# Reading an antibody interface with a DUF2947 family protein

The target, a DUF2947 family protein from Flavobterium: MLVNDLKDWKIKNEIKKEYNWQEDWNNNTIEAFEENVKPLTNWKAEDIVFFFWNKSSGIETTWSLICKYWISFLYEDEANIIVNPKSKNVIILSVNGSLAIAERE

The starting binder, an antibody Fv: VH: EVKLVESGEGLVKPGGSLKLSCAASGFTFSSFGMSWVRQTPEKRLDWVAYITSSGSRQYYADTVKGRFTISRDNARNTLYLQMSSLKSEDTAMYYCTRVHLPPGLEGVGVWGTGTTVTVSS VL: DIVMTQSQKFMSTSVGDRVSVTCKASQNIGYYVAWYQQKSGQSPKVVIYSNEFRFSGVPDRFTGSGSGTDFTLTISNVQSEDLAEYFCHQLLKRIQTFGGGTKLEIK

Predicted starting complex, target first:
Amino acid sequence: MLVNDLKDWKIKNEIKKEYNWQEDWNNNTIEAFEENVKPLTNWKAEDIVFFFWNKSSGIETTWSLICKYWISFLYEDEANIIVNPKSKNVIILSVNGSLAIAERE
Amino acid sequence: EVKLVESGEGLVKPGGSLKLSCAASGFTFSSFGMSWVRQTPEKRLDWVAYITSSGSRQYYADTVKGRFTISRDNARNTLYLQMSSLKSEDTAMYYCTRVHLPPGLEGVGVWGTGTTVTVSS
Amino acid sequence: DIVMTQSQKFMSTSVGDRVSVTCKASQNIGYYVAWYQQKSGQSPKVVIYSNEFRFSGVPDRFTGSGSGTDFTLTISNVQSEDLAEYFCHQLLKRIQTFGGGTKLEIK
């Protein structure tokens, strides 16, 4: 289930969060995403989302699957972007470990 | 169709060297981390090494650390394993793998066909 | 390193039966387990990934279950072609480890 749709989304109003995801990913802290990332949105478990780990690679999945299996979704040397079509918010997990919430148009 | 094809099989003496290759096709190779896994004559599966998608980091099993080097050429869709200071315990079928499968990527996980390394006097 | 233990090295069953292959992790690995089938003379192939998801083309009689430290691959309505060795694999850590294998024989 690969999405080969490189949208020309305009990302604005990026708000960097103090949480750094890379340390927890490196230490395999399974619950860290649910504790530190999931609460930053009002996305529902059944929401269909798109997960991109670079501009040429993305998949369609559910928010619940990302939250449950987040370590398997994140690649340590690539930026990751999560898009919910029902929301203007996007989640950005940058290669340097920073986390941001932004808006798409 | 996702395919991984290993090559470089050989019979070498203890202390010798050998380089294995794995040709990948049917997926965007540069998007995925890759592993070498070996199967001993006793049928035990031993993970050997892992390399990140860009090649920026490499991880090794303790039994091969310092003797083996994993590398990749993303322009050629090829994974490598340079083996040196080979021991009889390194005798195995070597597989190139991508077995890190998040939900929703079910069509891209495979094991290669394997290539044999025999270390014998 | 996380030790993956398959305590049953050998199992016998009959066509039509239900069999369960078990795997125990030495520490909590959540749901980060895969299961492989290896038939004689062949490469291993993925059967179950991320604990519960069947790989493409795998019959629905294969199911994965468990969490934390205890994992099970269940084969319902066993068929003669299910004769194989089955391995579990933890994928939580980059230093990966496999179970020792369980060889399934069909009577």
């Amino acid at each position: 289930m690969l999405v080969n749709d490189l949208k020309d989304w305009k990302i604005k109003n990026e708000i960097k969060k103090e949480y750094n995801w890379q340390e927890d990913w490196n230490n395999n802290t399974i619950e860290a995403f649910e504790e530190n990332v999931k609460p930053l949105t009002n996305w529902k478990a059944e929401d269909i989302v798109f997960f991109f780990w670079n501009k040429s690679s993305g998949i369609e999945t559910t928010w619940s699957l990302i939250c449950k299996y987040w370590i398997s979704f994140l690649y340590e040397d690539e930026a990751n972007i999560i898009v919910n079509p029902k929301s203007k918010n996007v989640i950005i997990l940058s290669v340097n470990g920073s986390l941001a919430i932004a808006e798409r148009e | 169709e996702v395919k991984l094809v290993e090559s470089g099989e050989g019979l070498v003496k203890p202390g010798g060297s050998l380089k294995l290759s794995c040709a990948a096709s049917g997926f965007t190779f540069s998007s995925f981390g890759m592993s070498w896994v070996r199967q001993t004559p006793e049928k035990r599966l031993d993970w050997v090494a892992y390399i990140t998608s860009s090649g920026s980091r490499q991880y090794y099993a303790d039994t091969v650390k310092g003797r083996f080097t994993i590398s990749r050429d993303n322009a050629r869709n090829t994974l490598y394993l340079q083996m040196s200071s080979l021991k009889s315990e390194d005798t195995a079928m070597y597989y190139c793998t991508r077995v890190h499968l998040p939900p929703g990527l079910e069509g891209v996980g495979v094991w290669g066909t394997g290539t044999t390394v025999t270390v014998s006097s | 390193d996380i030790v993956m233990t398959q305590s049953q090295k050998f199992m016998s069953t009959s066509v039509g039966d239900r069999v369960s292959v078990t795997c125990k992790a030495s520490q909590n690995i959540g749901y980060y387990v895969a299961w492989y089938q290896q038939k004689s003379g062949q490469s291993p192939k993925v059967v179950i990934y991320s604990n519960e998801f069947r790989f493409s083309g795998v019959p629905d009689r294969f199911t994965g279950s468990g969490s934390g430290t205890d994992f099970t691959l269940t084969i319902s309505n066993v068929q003669s072609e299910d004769l194989a060795e089955y391995f579990c694999h933890q994928l939580l850590k980059r230093i990966q480890t496999f179970g020792g294998g369980t060889k399934l024989e069909i009577k």

Binder residues carry H: for the heavy chain or L: for the light chain, and target residues have no prefix. Numbering is sequential along each chain.

The site includes a loop carrying Y75 and the acidic E76, D77 and E78, strands bearing F51, W53 and I59, and a helical stretch around Y69 and F73. At the start, CDR-H2 faces D77, CDR-H3 spans strands and helix, and the light chain covers Y69 and reaches toward W25.

All structures and binding outcomes here are computed, not measured. Each trial modifies the baseline, the best design so far, and its mutations are kept only if predicted binding improves.

## The heavy chain and the acidic loop

Trial 1 changes F to Y at position H:32 and R to K at position H:57, where the old residues only graze W53 and N26, respectively. Does this variant gain or lose affinity?

It gains predicted affinity and becomes the baseline. H:K57 lies against D77 and forms a salt bridge with it, while H:T52 and H:S54 pick up hydrogen bonds to E78. H:Y32 merely brushes E76, so the charge pairing is the likelier cause, though it is not tested alone.

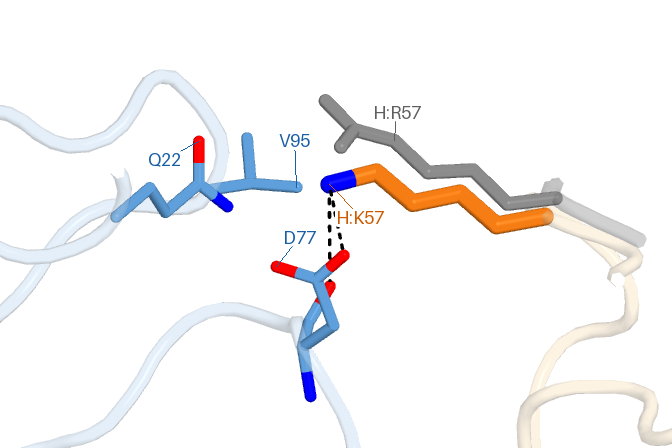
R to K at position H:57 near Q22, D77 and V95, with the old binder laid onto the new pose, the old side chain gray, the new one orange and target residues blue. Throughout, dashed lines are the polar contacts of just the one model drawn; only those that persist from model to model count as bonds in the text.

Trial 2 changes S to Y at position H:53 and H to N at position H:100. The serine hydrogen-bonds to E76 and E78, and the histidine rests on W53. What does this do to binding?

Nothing notable; predicted binding holds steady. H:Y53 still bonds to the acids and reaches W53 and N54, while H:N100 turns to Y75 and the S72 backbone. Lost packing of H:T52 against E78 and L:L91 against Y75 may offset the gains.

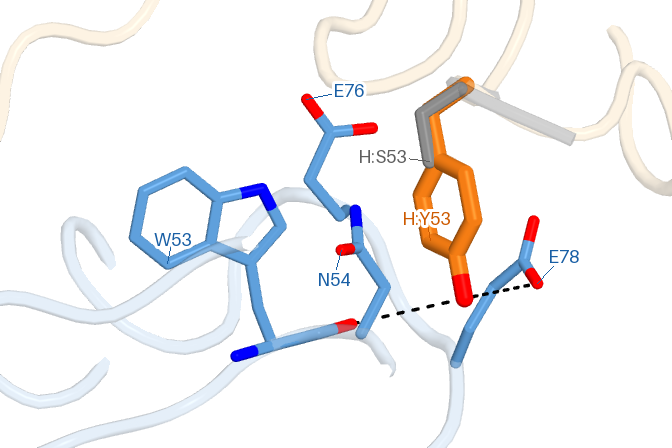
S to Y at position H:53, with W53, N54, E76 and E78.

Trial 3 changes Y to W at position H:32 and G to N at position H:33. The tyrosine skims E76, to which the glycine backbone hydrogen-bonds. Would you call the result a stronger or weaker binder?

Neither; it is modelled as comparable to the baseline. H:N33 trades the E76 bond for packing against Y75, perhaps an even exchange, and the larger H:W32 hardly reaches the target.

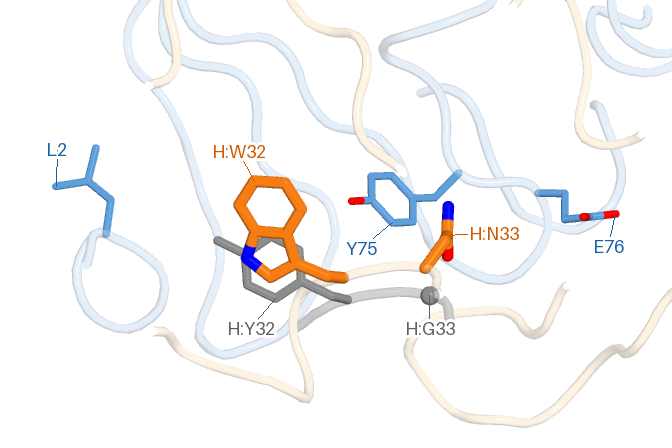
G to N at position H:33 and Y to W at position H:32, with Y75 and E76.

Trial 4 changes S to R at position H:53, Y to V at position H:59 and P to L at position H:102. The serine bonds to E76 and E78, the tyrosine bonds to D77, and the proline sits against S72 and F73. Might this variant bind more poorly?

No; binding is expected to be similar. H:R53 forms a salt bridge with E78 and H:L102 extends to I59, but H:V59 loses touch with the target. These effects plausibly cancel.

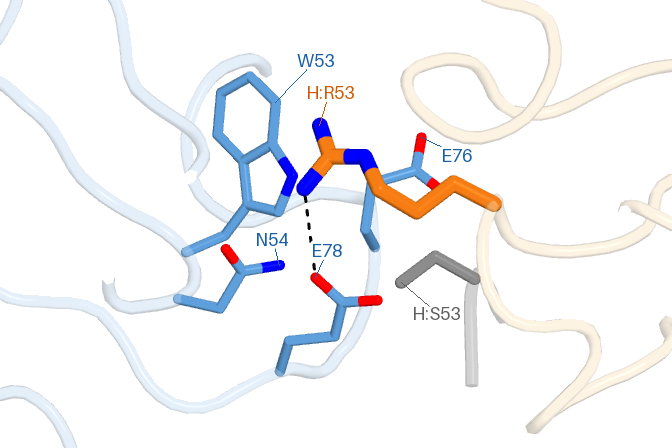
S to R at position H:53, beside W53, N54, E76 and E78.

## Both chains around Y69 and Y75

Trial 5 changes Y to V at position H:50, G to Y at position H:104 and Y to S at position L:31. H:Y50 lies against Y75 and bonds to E76, the glycine grazes I59, and L:Y31 covers K68 and Y69. Does the variant lose affinity?

Yes, predicted affinity falls, and the pose shifts. H:V50 makes no lasting contact, H:Y104 only brushes S72, and L:S31 retains just Y69. Removing aromatic rings that covered the target probably costs more than the new ring supplies.

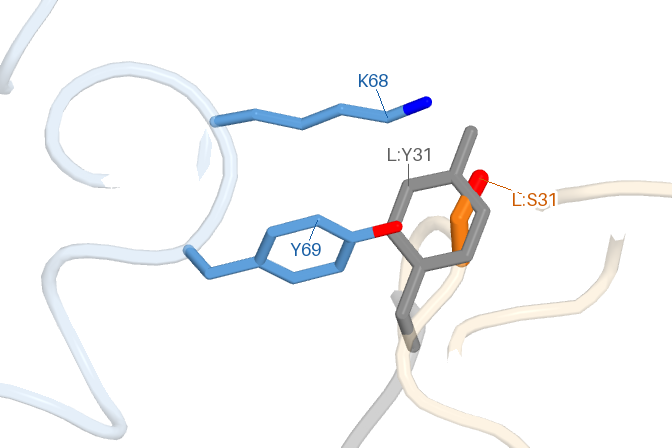
Y to S at position L:31, with K68 and Y69.

Trial 6 changes G to P at position H:33, Y to F at position L:32 and R to S at position L:94. The glycine bonds to E76, and the tyrosine lies along the helix, bonding to the W70 and I71 backbone. The arginine touches W25 and N26 and pairs with D77. Is affinity gained or lost?

A large loss is predicted, with a shifted pose. H:P33 meets Y75 but has no backbone NH to donate, L:F32 still packs but lacks a hydroxyl for bonding, and L:S94 disengages. Any of these polar losses could contribute.

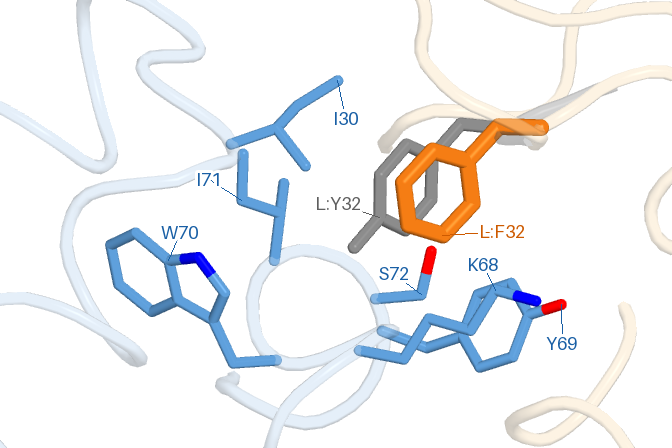
Y to F at position L:32, with I30, Y69, W70, I71 and S72.

Trial 7 changes V to A at position H:99, H to N at position H:100 and L to Q at position L:91. The valine and leucine press against Y75, and the histidine against W53. What happens to binding?

Predicted binding weakens. The pose moves, H:A99 loses contact, and H:N100 and L:Q91 only skim S72. Since the same asparagine is tolerated in trial 2, the loss of hydrophobic packing around Y75 is the more likely cause.

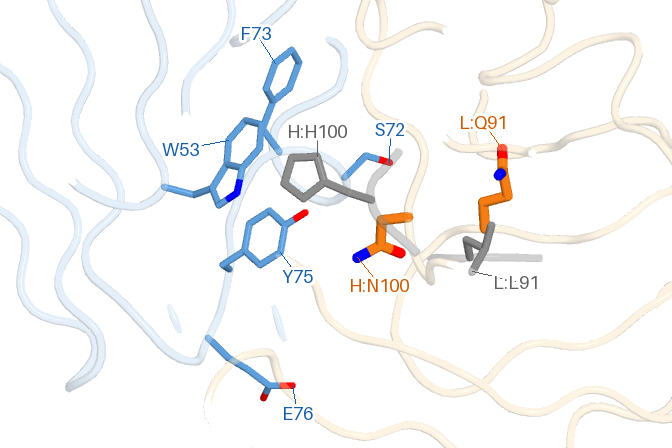
H to N at position H:100 and L to Q at position L:91, with W53, S72 and Y75.

Trial 8 changes Y to G at position H:32, Y to L at position H:59 and L to R at position L:92. H:Y32 brushes E76, H:Y59 bonds to D77, and the leucine nestles among N28, I30 and I71. Is the result a stronger or weaker binder?

Weaker, by prediction. L:R92 hydrogen-bonds to W25, N26 and N28 but leaves I30, H:L59 lets go of D77, and H:G32 stays marginal. The new bonds may not repay those losses, and glycine could loosen CDR-H1.

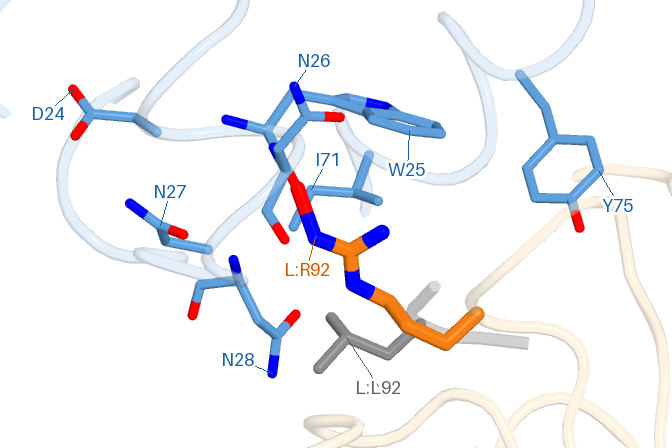
L to R at position L:92, with W25, N26, N28 and I71.

## D77, E78 and the light-chain loops

Trial 9 changes Y to V at position H:32 and S to A at position H:53. The tyrosine lightly touches E76, while the serine bonds to E76 and E78, reaching the latter with its hydroxyl too. Should we expect poorer binding?

Yes, poorer binding is expected. H:V32 remains peripheral, and H:A53 keeps only the backbone bond to E76. Neighboring H:T52 also loses E78, suggesting that a hydrogen-bond donor at H:53 helps hold this acid against the loop.

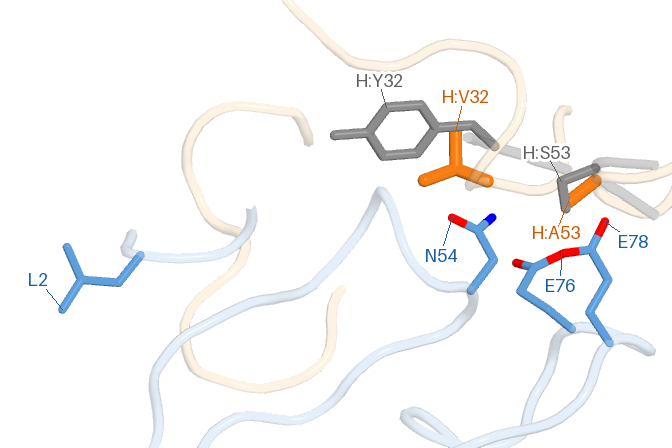
S to A at position H:53 and Y to V at position H:32, with N54, E76 and E78.

Trial 10 changes K to R at position H:57, L to Y at position L:92 and Q to H at position L:96. The lysine pairs with D77, the leucine contacts N28, I30 and I71, and the glutamine bonds to Y75. Does this variant lose affinity?

Yes, predicted affinity drops sharply. L:Y92 keeps N28 and I30, and L:H96 still bonds to Y75, but H:R57 leaves D77 and merely grazes Q22 and V95. Together with trial 1, this suggests that positive charge alone is insufficient at H:57 and that lysine fits better.

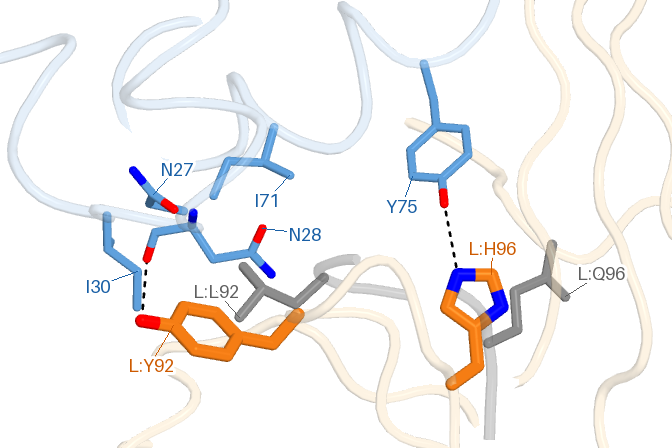
L to Y at position L:92 and Q to H at position L:96, with N28, I30, I71 and Y75.

Trial 11 changes Y to I at position L:32 and E to W at position L:52. The tyrosine packs and bonds along the helix from Y69 to S72, and the glutamate pairs with K68 and bonds to Y69. Does affinity rise or fall?

Computed affinity falls. L:I32 contacts only I71, and L:W52 rests on Y69 without the salt bridge. Giving up the charge partner of K68 may contribute, although the two mutations cannot be separated.

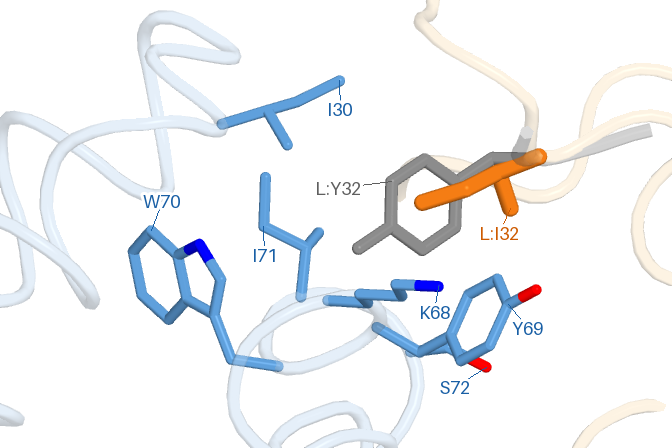
Y to I at position L:32, with Y69, W70, I71 and S72.

Trial 12 changes K to G at position H:57 and R to V at position L:94. Each old side chain forms a salt bridge with D77. What does this do to binding?

It greatly weakens predicted binding. H:G57 scarcely reaches D77, and L:V94 has no stable contact. H:S56 gains a hydrogen bond to D77, but a neutral hydroxyl is probably a poor substitute for the lost charges.

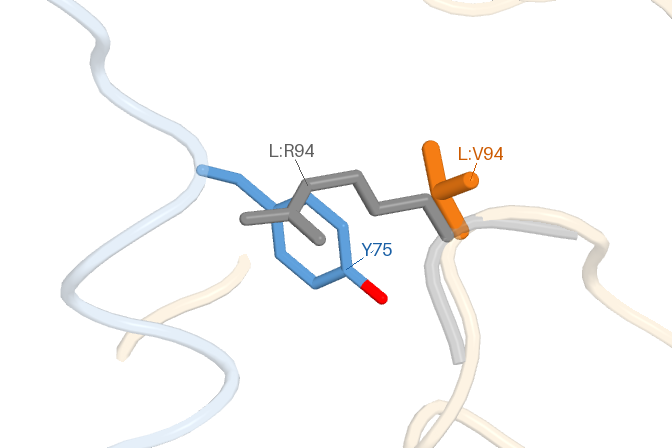
R to V at position L:94 beside Y75, with the old binder laid onto the new pose.

Trial 13 changes G to L at position H:33, Y to V at position L:32 and R to Y at position L:94. The old residues engage E76, the helix around I71, and D77, respectively. Would this make a stronger or weaker binder?

Much weaker, as modelled. In a shifted pose, H:L33 meets Y75, L:V32 holds only Y69, and L:Y94 brushes W25. Every replacement of L:R94 so far accompanies a large loss, which implicates its salt bridge without isolating it.

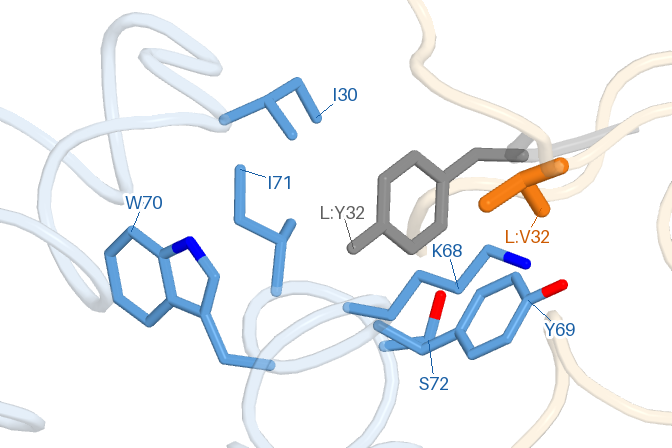
Y to V at position L:32, with Y69, W70, I71 and S72.

## The strands and the neighboring helix

Trial 14 changes S to P at position H:31 and G to R at position H:104. The serine hydrogen-bonds to W53 and S57, and the glycine just reaches I59. Might binding be poorer?

Yes, far poorer binding is expected. H:P31 keeps W53 but loses S57, and H:R104 finds no steady partner. The pose shifts, and H:Y50 loses Y75 and E76. Local contacts hardly explain so large a drop; altered loop shapes might.

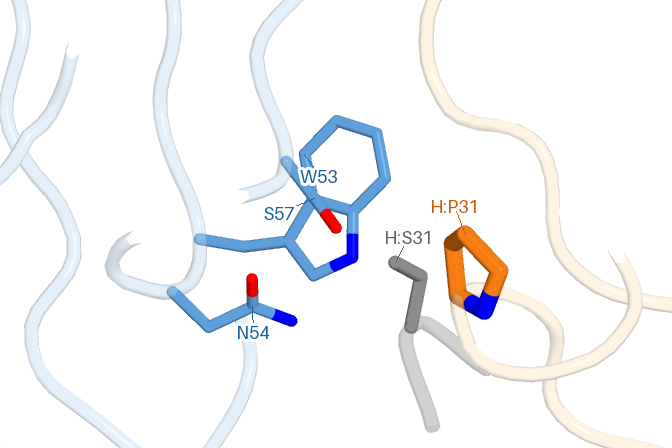
S to P at position H:31, with W53, N54 and S57.

Trial 15 changes S to R at position H:54, G to S at position H:55 and Y to L at position L:32. The serine bonds to E78, the glycine skims it, and the tyrosine grips the helix around I71. Is affinity lost?

No, predicted affinity is preserved. H:R54 bonds to the target's N54 and S56 and lies against E78, while H:S55 is disengaged and L:L32 makes only glancing contacts. Either the arginine compensates, or L:Y32 matters less than its contacts suggest.

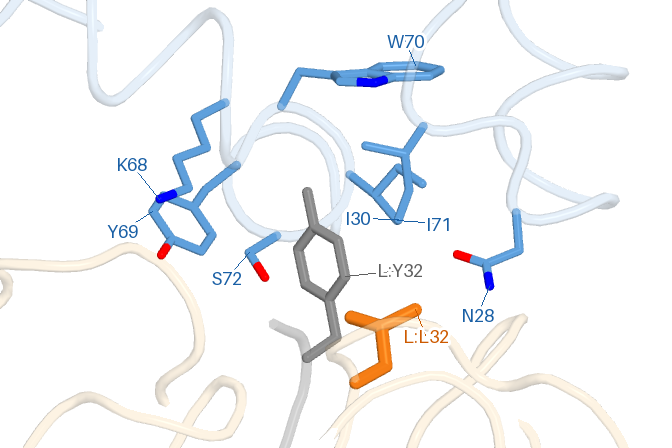
Y to L at position L:32, with N28, Y69, I71 and S72.

Trial 16 changes G to K at position H:55, Y to P at position H:59 and P to D at position H:103. The glycine grazes E78, the tyrosine bonds to D77, and the proline rests against Y69 and F73. Does the variant gain or lose affinity?

It loses predicted affinity, and the pose moves. H:K55 and H:P59 make no lasting contact, and H:D103 only brushes I59, T61 and F73. A carboxylate probably suits this aromatic surface less well than proline's nonpolar ring.

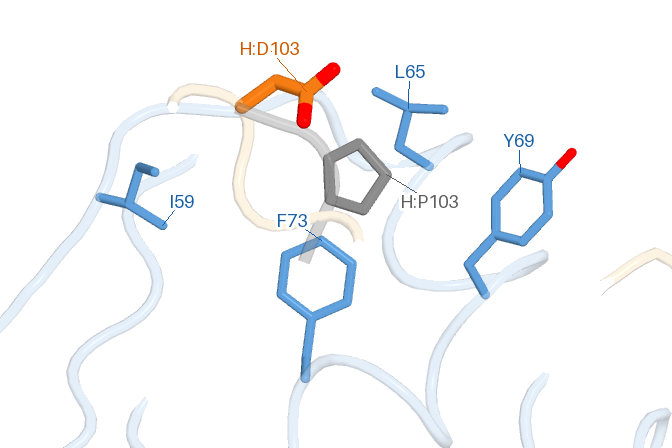
P to D at position H:103, with I59, L65, Y69 and F73.

Trial 17 changes Y to F at position H:32, S to Y at position H:53 and P to I at position H:102. The tyrosine skims E76, the serine bonds to E76 and E78, and the proline contacts S72 and F73. What does this do to binding?

It strengthens predicted binding, giving a new baseline. H:I102 fits against F51, W53, I59 and F73, and H:F32 meets W53. H:Y53 still bonds to the acids and adds the W53 backbone. That tyrosine brings no net gain in trial 2, so fuller hydrophobic packing is a plausible reason, though no mutation is isolated.

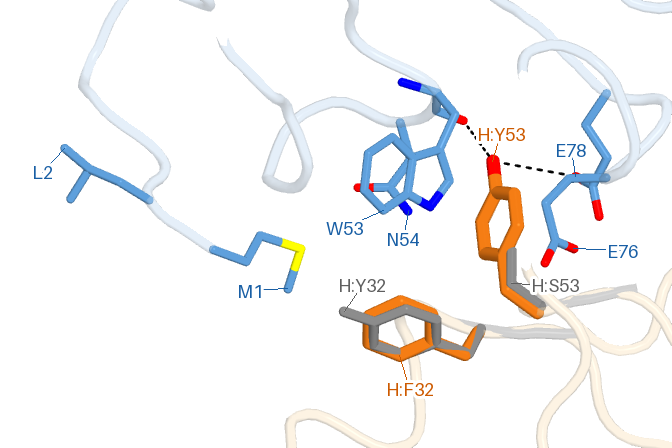
S to Y at position H:53 and Y to F at position H:32, with W53, N54, E76 and E78.

Trial 18 changes H to N at position H:100, V to S at position H:108 and V to I at position L:33. The histidine now only grazes E76, and neither valine steadily touches the target. Would you call this binder stronger or weaker?

Neither; the prediction is comparable, and the baseline stands. H:N100 brushes W53 and E76, and the others remain outside the interface, which probably explains the lack of change.

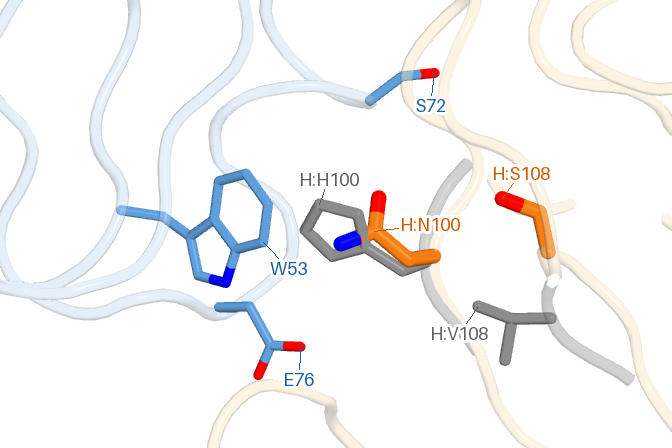
H to N at position H:100 and V to S at position H:108, with W53, S72 and E76.

## The whole interface

The best design comes from trial 17. It differs from the start by S to Y at position H:53, R to K at position H:57 and P to I at position H:102, with H:32 back to phenylalanine. It is predicted to bind far better than the start, with moderate confidence in the modelled interface.

Its sequence: VH: EVKLVESGEGLVKPGGSLKLSCAASGFTFSSFGMSWVRQTPEKRLDWVAYITYSGSKQYYADTVKGRFTISRDNARNTLYLQMSSLKSEDTAMYYCTRVHLIPGLEGVGVWGTGTTVTVSS VL: DIVMTQSQKFMSTSVGDRVSVTCKASQNIGYYVAWYQQKSGQSPKVVIYSNEFRFSGVPDRFTGSGSGTDFTLTISNVQSEDLAEYFCHQLLKRIQTFGGGTKLEIK

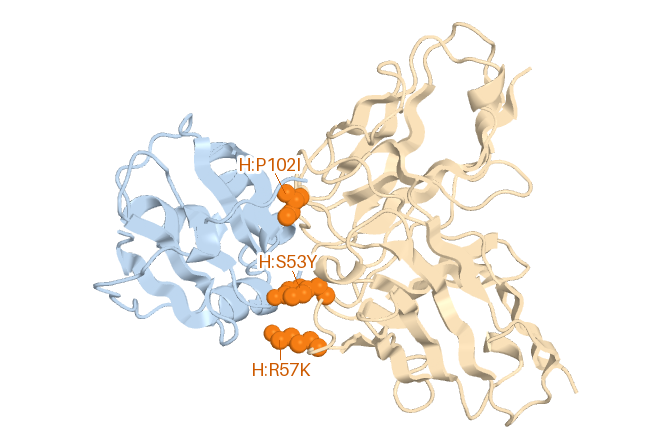
The final complex, with the target pale blue, the binder pale orange and side chains that differ from the start as orange spheres.

At the acidic loop, the predictions favor lysine at H:57 and arginine at L:94 for D77, and a hydrogen-bond donor such as tyrosine at H:53 for E78. They favor aromatic or aliphatic cover for Y75, as H:Y50 and L:L91 provide. The strands and helix appear to suit nonpolar side chains, with isoleucine at H:102 and proline at H:103, and an acidic L:52 beside K68.

The predictions disfavor removing the charged partners of D77, thinning the packing around Y75, or placing an acid at H:103. Proline at H:31 or H:33 and bulky replacements for H:G104 also accompany losses. Because every trial combines mutations, each of these preferences remains an inference.